# Fitting an antibody to an acyl carrier protein

How do you grip a small protein whose surface mixes greasy side chains with charged ones? Hydrophobic groups need close cover, while polar groups need a partner in exchange for the water they give up. That is the problem posed by this acyl carrier protein from Sandarakinorhabdus, and our binder is an antibody Fv. Every structure and binding effect here comes from computation, and none from experiment.

The target sequence is: MTLIDQIRDVFLTELGIPEEEFAPTLAYGAIPEWDSASHMVIVTALEERFGIMFESDELVELSTVARIEEALKAKGVEDGGAA

The starting design is: VH: DVQLQESGPSLVKPSQTLSLTCSVTGDSATNNDLSWIRKFPGNRLEYMGFVFFMDLTYYNPSLKSRISITRDTSKNQYYLDLNSVTTEDTATYYCANFLLDYWGQGTLVTVSA VL: DIVLTQSPATLSVTPGNSVSLSCRASQSISVALHWYQQKSHESPRLLIKYASQRVSGIPSRFSGSGSGTDFTLSINSVETEDFGMYFCQQDKTSLRTFGGGTKLEIK

Here is the predicted structure of the unmutated complex.
């Protein structure tokens, strides 16, 4: 599975959204399912799935799927694996 | 529907602190975040920063030593404080949500002796 | 900082004609480019997000295209209500930046 596929699994699972709402451009606050509470749920799920930790000042950087992918890559996470 | 309204003084003296309030009404489900943007004479827009849930903030590095963005969730109000202003801070100040798709009407602040 | 250069600075057009407005980024921003309209005495209004996604309620005569560094806002058959300022804005980074604007005015 690619990194983006794994991110999709987290979003579909934790937000309960249909697959067609998921896209690299999907942003915090653009849909009602992605709000401040569910943002922290997503972050925690990503940390658990990839075995990484985000610092509190990084949380504001995780505002779109594309930025989440970039942040995971910056932590050394690659397609098909944990960091 | 979300509505944003800026309020505060229209005239501030150099070296003072510019203090503005953004009042938010409507659906509070989208109201855990707020941005401040200003428009200078001559139509240049500058993103100033935002406050996010849990009081997490981001500030434009050019303003970081002078700016504070805070909130009071019990009042649905957000605050901009800009310290040590000069005439170069004369601008129309807007509040907007994080996605910048809802904007207030703006308030002109003139910095003059 | 990511610099957005808009051209032309002013565009004069007769209503009914079509126009294109340009925004060029100093480095690649992928599709993280958004277009706003601001009329006199009004706040900015989001028209297009992510280069090409028209916001709900925006007339279909507005369309956007581009990726990377070169972006275009197209207005087919300009109407009198379309005159005003147009700004591009990027949010590839947390420091969002705006272009200098294009003034669309009646010829």
């Amino acid at each position: 599975m690619t990194l983006i596929d794994q991110i999709r699994d987290v979003f579909l699972t934790e937000l309960g959204i249909p697959e067609e709402e998921f896209a690299p451009t999907l942003a915090y606050g653009a849909i009602p399912e992605w709000d401040s509470a569910s943002h922290m749920v997503i972050v925690t799920a990503l940390e658990e799935r990839f075995g990484i930790m985000f610092e509190s000042d990084e949380l504001v950087e995780l505002s779109t799927v594309a930025r989440i992918e970039e942040a995971l890559k910056a932590k050394g996470v690659e397609d098909g694996g944990a960091a | 529907d979300v509505q944003l309204q800026e309020s505060g003084p229209s005239l501030v003296k150099p070296s003072q602190t510019l203090s503005l309030t953004c009042s938010v009404t409507g659906d509070s489900a989208t109201n855990n975040d707020l941005s401040w943007i200003r428009k200078f004479p001559g139509n240049r827009l500058e993103y100033m920063g935002f406050v996010f849930f849990m009081d997490l903030t981001y500030y434009n590095p050019s303003l970081k030593s002078r700016i504070s963005i805070t909130r009071d969730t019990s009042k649905n109000q957000y605050y901009l404080d800009l310290n040590s202003v000069t005439t170069e801070d004369t601008a129309t100040y807007y509040c907007a949500n994080f996605l910048l798709d809802y904007w207030g009407q703006g308030t002109l602040v003139t910095v003059s002796a | 900082d990511i610099v957005l250069t808009q051209s032309p600075a002013t565009l004069s057009v007769t209503p009914g004609n079509s126009v294109s407005l340009s925004c060029r980024a100093s480095q690649s921003i992928s599709v993280a480019l958004h277009w706003y309209q601001q009329k006199s005495h009004e706040s900015p209004r989001l028209l297009i997000k992510y280069a090409s996604q028209r916001v709900s309620g925006i007339p279909s005569r507005f369309s956007g295209s581009g990726s990377g560094t070169d972006f275009t806002l197209s207005i087919n058959s300009v109407e009198t209500e379309d005159f005003g300022m147009y700004f591009c804005q990027q949010d590839k980074t947390s420091l969002r930046t705006f272009g200098g604007g294009t003034k669309l005015e009646i010829k």

Numbering runs sequentially along each chain, without an antibody scheme. At the outset, the heavy chain covers target Y28, H39, M40, L59 and V60, while the light chain meets target T25, E61, R67 and E70. We compare each mutant with the working design, the best one so far.

## Light S94N

We begin in CDR-L3, where light S94 hydrogen-bonds to target E61 and R67. Asparagine here is predicted to strengthen binding. It keeps both partners and adds a hydrogen bond to the backbone of target V60, probably because its amide reaches farther than a hydroxyl. We keep it.

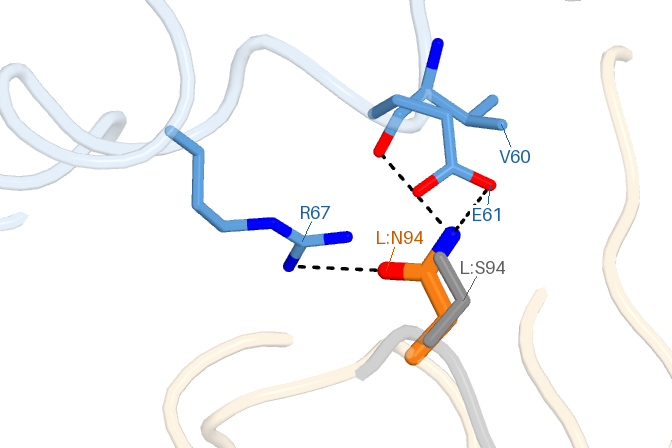
Light S94N beside target V60, E61 and R67, with the old side chain gray, the new one orange and target residues blue. These views use one predicted model apiece and draw its polar contacts as dashes; the discussion ignores those that don't recur across predictions.

## Heavy L56V

Heavy L56, in CDR-H2, rests against target L59 and V60. What if we shorten it? The mutant is inferior by the score. Valine only grazes target S56, and light N94 loses its new backbone bond. Despite small gains elsewhere, this hydrophobic patch seems to need leucine's reach, so leucine stays.

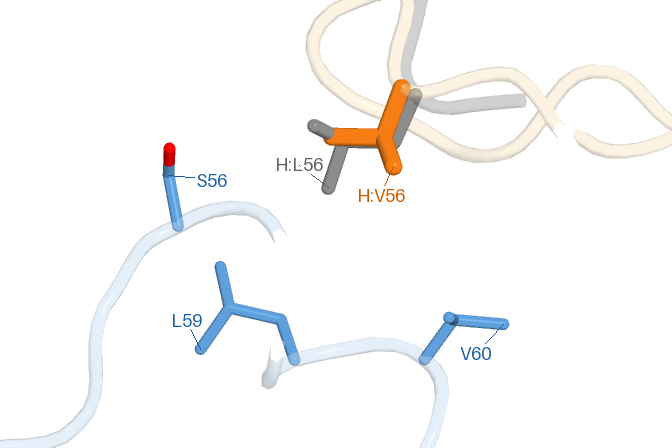
Heavy L56V with target S56, L59 and V60.

## Light K92F

Light K92, in CDR-L3, forms a salt bridge with target E70. Replacing it with phenylalanine is predicted to weaken binding. The new residue makes a backbone hydrogen bond to target R67, but its ring has no charge to offer the glutamate, which may explain the loss. We retain lysine.

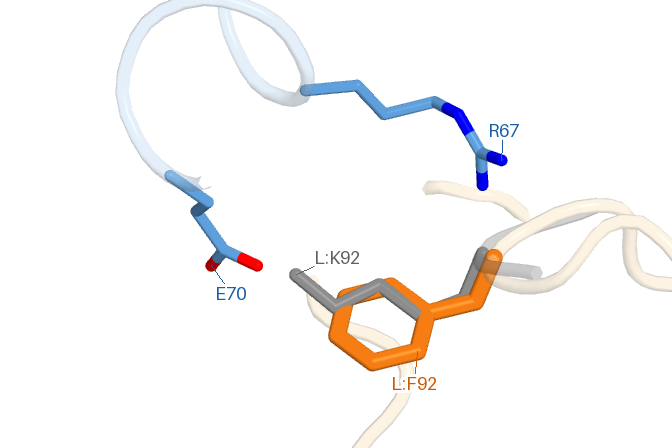
Light K92F with target R67 and E70.

## Light Y50F

In CDR-L2, light Y50 leans on target T25 and hydrogen-bonds to its backbone. Take away the hydroxyl, and the mutant is superior by the score. The ring still covers T25, light Q53 now hydrogen-bonds to that threonine, and heavy N32 engages target S36. Perhaps shedding one bond lets the interface settle into others. This becomes the working design.

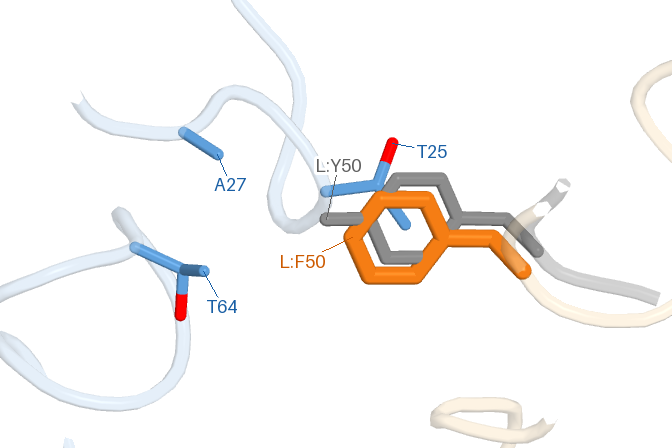
Light Y50F with target T25, A27 and T64.

## Heavy M54L

Heavy M54, in CDR-H2, just brushes target M40. With leucine, predicted binding is essentially unchanged. No lasting contact remains, but there was apparently little to lose. Methionine stays.

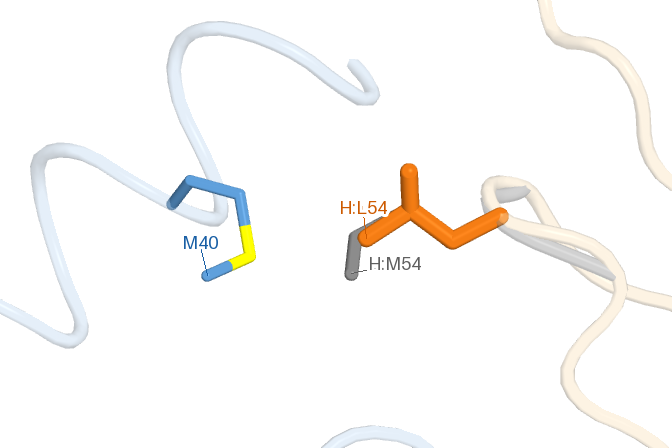
Heavy M54L beside target M40.

## Heavy M54L + light F50Y + light N94S

Now we pair that leucine with two reversions, at light F50 on target T25 and at light N94, which bonds to target V60 and R67. The result is far inferior by the score. Tyrosine regains its backbone bond, but serine holds only target E61, and leucine skims M40. Since leucine alone was neutral, undoing the earlier gains is the likely cost. We discard the set.

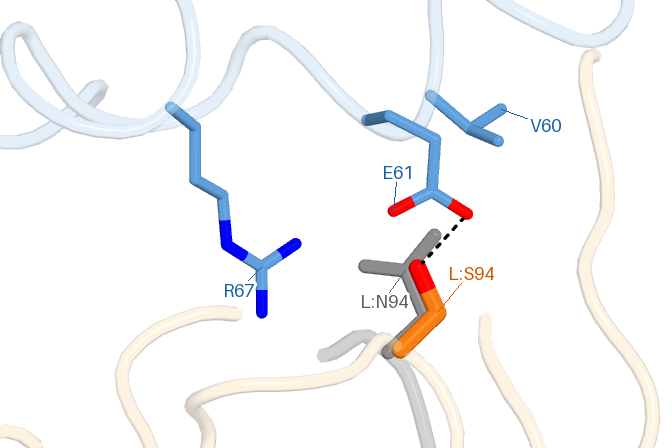
Light N94S with target V60, E61 and R67.

## Heavy F50I + heavy F98I + light D91K

Heavy F50 covers target V60, heavy F98 in CDR-H3 lies against target Y28 and S63, and the backbone of light D91 bonds to target R67. Changing all three is predicted to weaken binding sharply. The complex cannot be placed reliably, so we have no new contacts to read. Lysine might repel the target arginine, but we cannot single it out. Nothing carries forward.

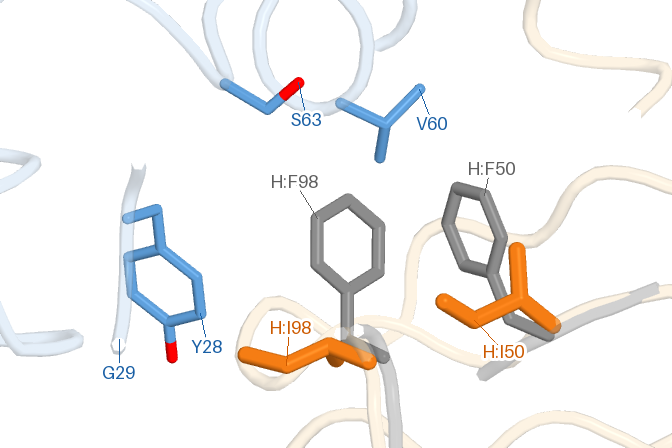
Heavy F98I and heavy F50I, laid onto the earlier design's pose, with target Y28, G29, V60 and S63.

## Heavy F98I + light Q53H + light K92G

Here we alter heavy F98, on target Y28 and S63, along with light Q53, bonded to target T25, and light K92, paired with target E70. By the score, this mutant is greatly inferior. Isoleucine keeps Y28 only, histidine finds no stable partner, and glycine gives up the salt bridge. Light T93 also loses its backbone bond to target R67. These losses plausibly add up, and the working design stands.

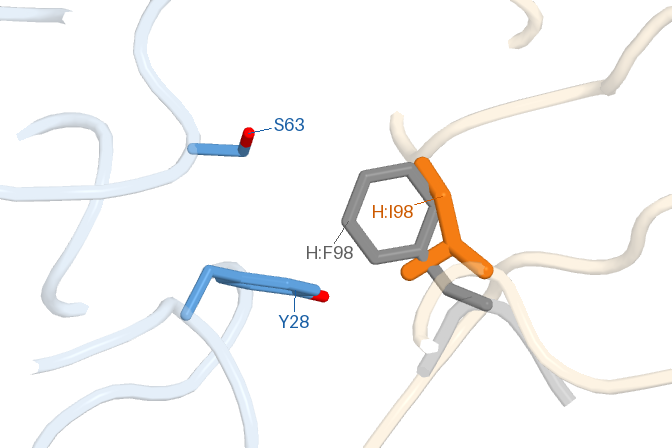
Heavy F98I with target Y28 and S63.

## Light V55A + light K92T + light N94S

Light V55 has no regular target contact, light K92 pairs with target E70, and light N94 bonds to target V60 and R67. Together, the mutations are predicted to weaken binding. Alanine stays out of contact, threonine scarcely reaches R67, and serine bonds only to target E61. A thinner polar network is a reasonable explanation, and we keep none of them.

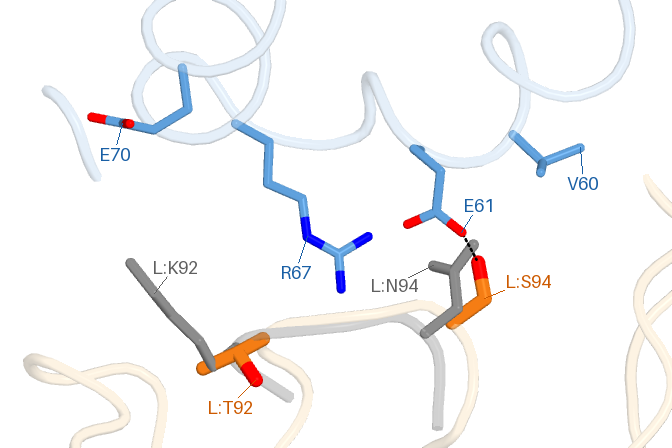
Light N94S and light K92T with target V60, E61, R67 and E70.

## Heavy F53V

Heavy F53, in CDR-H2, spans target Y28, S36, H39 and M40. Can valine stand in? The score puts the two about level. Valine retains Y28 and S36, while heavy F52 picks up H39, heavy M54 picks up M40 and heavy D33 meets Y28. The neighbors seem to compensate, but without a gain we stay with phenylalanine.

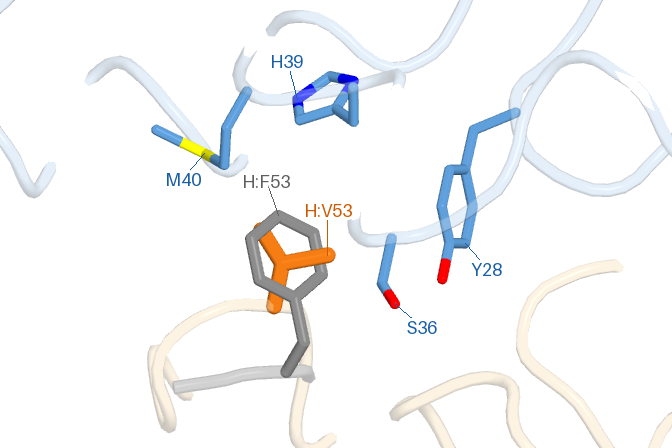
Heavy F53V with target Y28, S36, H39 and M40.

## Heavy F98I + light D91Y + light N94Q

This mutant changes heavy F98, against target Y28 and S63, light D91, bonded to target R67, and light N94, bonded to target V60 and R67. Predicted binding weakens greatly, and no trustworthy arrangement of the complex emerges. Two larger side chains might crowd CDR-L3, though we have no contacts to confirm that. We set it aside.

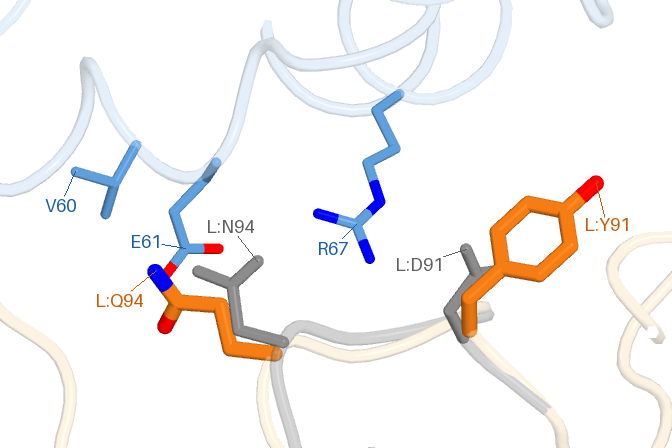
Light N94Q and light D91Y, laid onto the earlier design's pose, with target V60, E61 and R67.

## Light L95N

Light L95 sits in CDR-L3 with no consistent target contact. Asparagine proves superior by the score. It stays clear of the target too, but light D91 gains a salt bridge with target R67. The effect is presumably indirect, through the loop's shape. We adopt it.

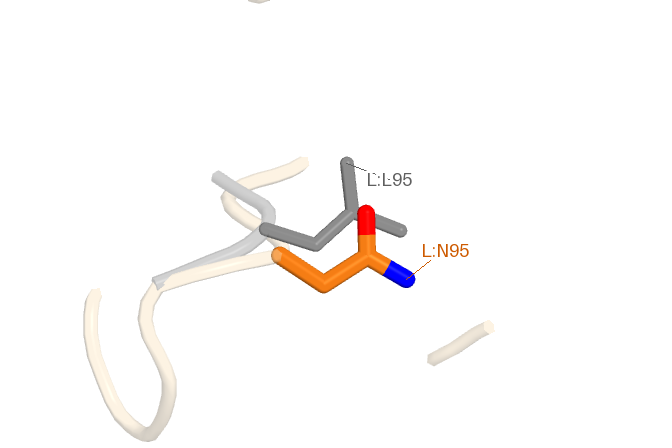
Light L95N, with no target residue near enough to draw.

## Heavy F50L + heavy F53Y + heavy F98I

In the working design, heavy F50 covers target V60, heavy F53 spans target Y28, S36, H39 and M40, and heavy F98 touches target S63. This combination is predicted to strengthen binding, and we carry it forward. Leucine only grazes V60, tyrosine sits on H39 and M40, and isoleucine takes up Y28. Light N94 gains packing and a backbone bond with target E61, while light K92 loses its salt bridge.

The interface may be seating itself differently, but no single mutation earns the credit. Notice that heavy F98I also appeared in three much poorer mutants, so its companions evidently matter.

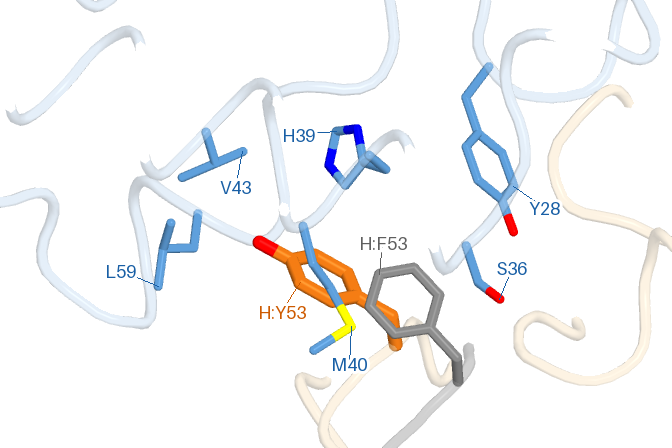
Heavy F53Y with target Y28, S36, H39, M40, V43 and L59.

## Heavy M54L + heavy L56Y + light F50Q

Heavy M54 now rests on target M40, heavy L56 on target S56, L59 and V60, and light F50 on target T25. Mutating them together gives a design far inferior by the score, with no dependable docking geometry. Tyrosine could be too bulky, or glutamine a poor substitute for a ring, but both are conjecture. We keep the working design.

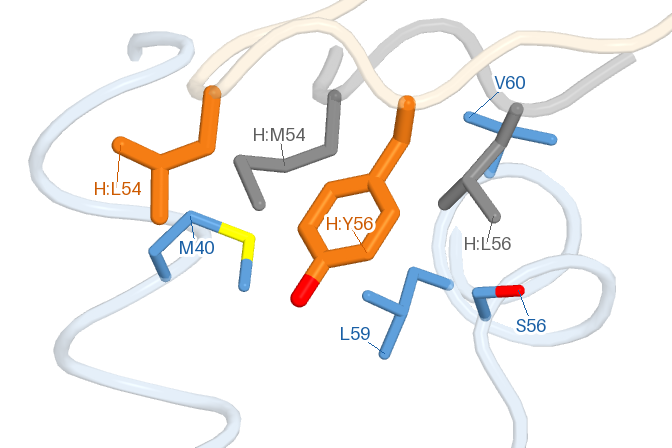
Heavy L56Y and heavy M54L, laid onto the earlier design's pose, with target M40, S56, L59 and V60.

## Heavy Y58F

Heavy Y58, in CDR-H2, lightly touches target V60 and E61. Removing its hydroxyl leaves predicted binding about where it was. The contacts stay slight, and although light K92 recovers its salt bridge with target E70, no clear benefit follows. Tyrosine stays.

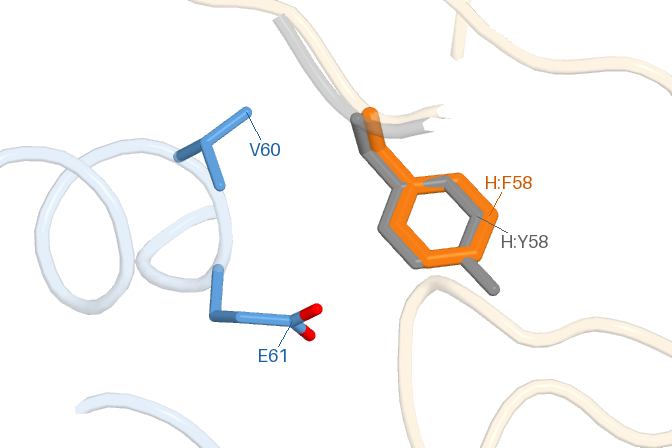
Heavy Y58F with target V60 and E61.

## The resulting design

The best design carries heavy F50L + F53Y + F98I and light Y50F + S94N + L95N. It is far superior to the start by the score, and its interface is predicted with confidence.

Its sequence is: VH: DVQLQESGPSLVKPSQTLSLTCSVTGDSATNNDLSWIRKFPGNRLEYMGLVFYMDLTYYNPSLKSRISITRDTSKNQYYLDLNSVTTEDTATYYCANILLDYWGQGTLVTVSA VL: DIVLTQSPATLSVTPGNSVSLSCRASQSISVALHWYQQKSHESPRLLIKFASQRVSGIPSRFSGSGSGTDFTLSINSVETEDFGMYFCQQDKTNNRTFGGGTKLEIK

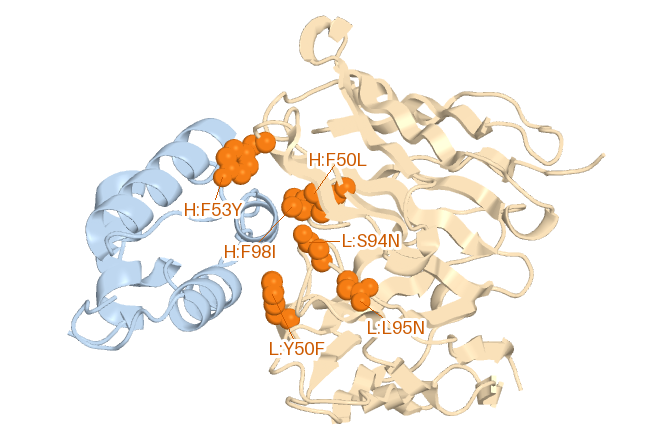
The whole final complex, with the target pale blue, the binder pale orange and side chains that differ from the start as orange spheres.

## What this target wants

The predictions favor a hydrophobic heavy-chain surface. Heavy L56 covers target L59 and V60, heavy F52 and I98 meet target Y28, heavy Y53 and M54 cover target M40, and heavy L99 lies on target G29 and A30. Heavy position 53 tolerates a smaller side chain, whereas shortening heavy L56 carries a predicted cost.

On the light chain, they favor a plain aromatic ring at 50 against target T25, with light Q53 supplying the hydrogen bond. Around target E61 and R67, they favor a polar CDR-L3, with an amide at light 94, an acid at light 91 and asparagine at light 95 behind them. Lysine is preferred at light 92, although its salt bridge comes and goes.

The modelled results argue against stripping that loop of its polar partners or putting phenylalanine at light 92. They also counsel caution about replacing light D91, since both mutants that do so, each with other changes, lose a reliable fit to the target.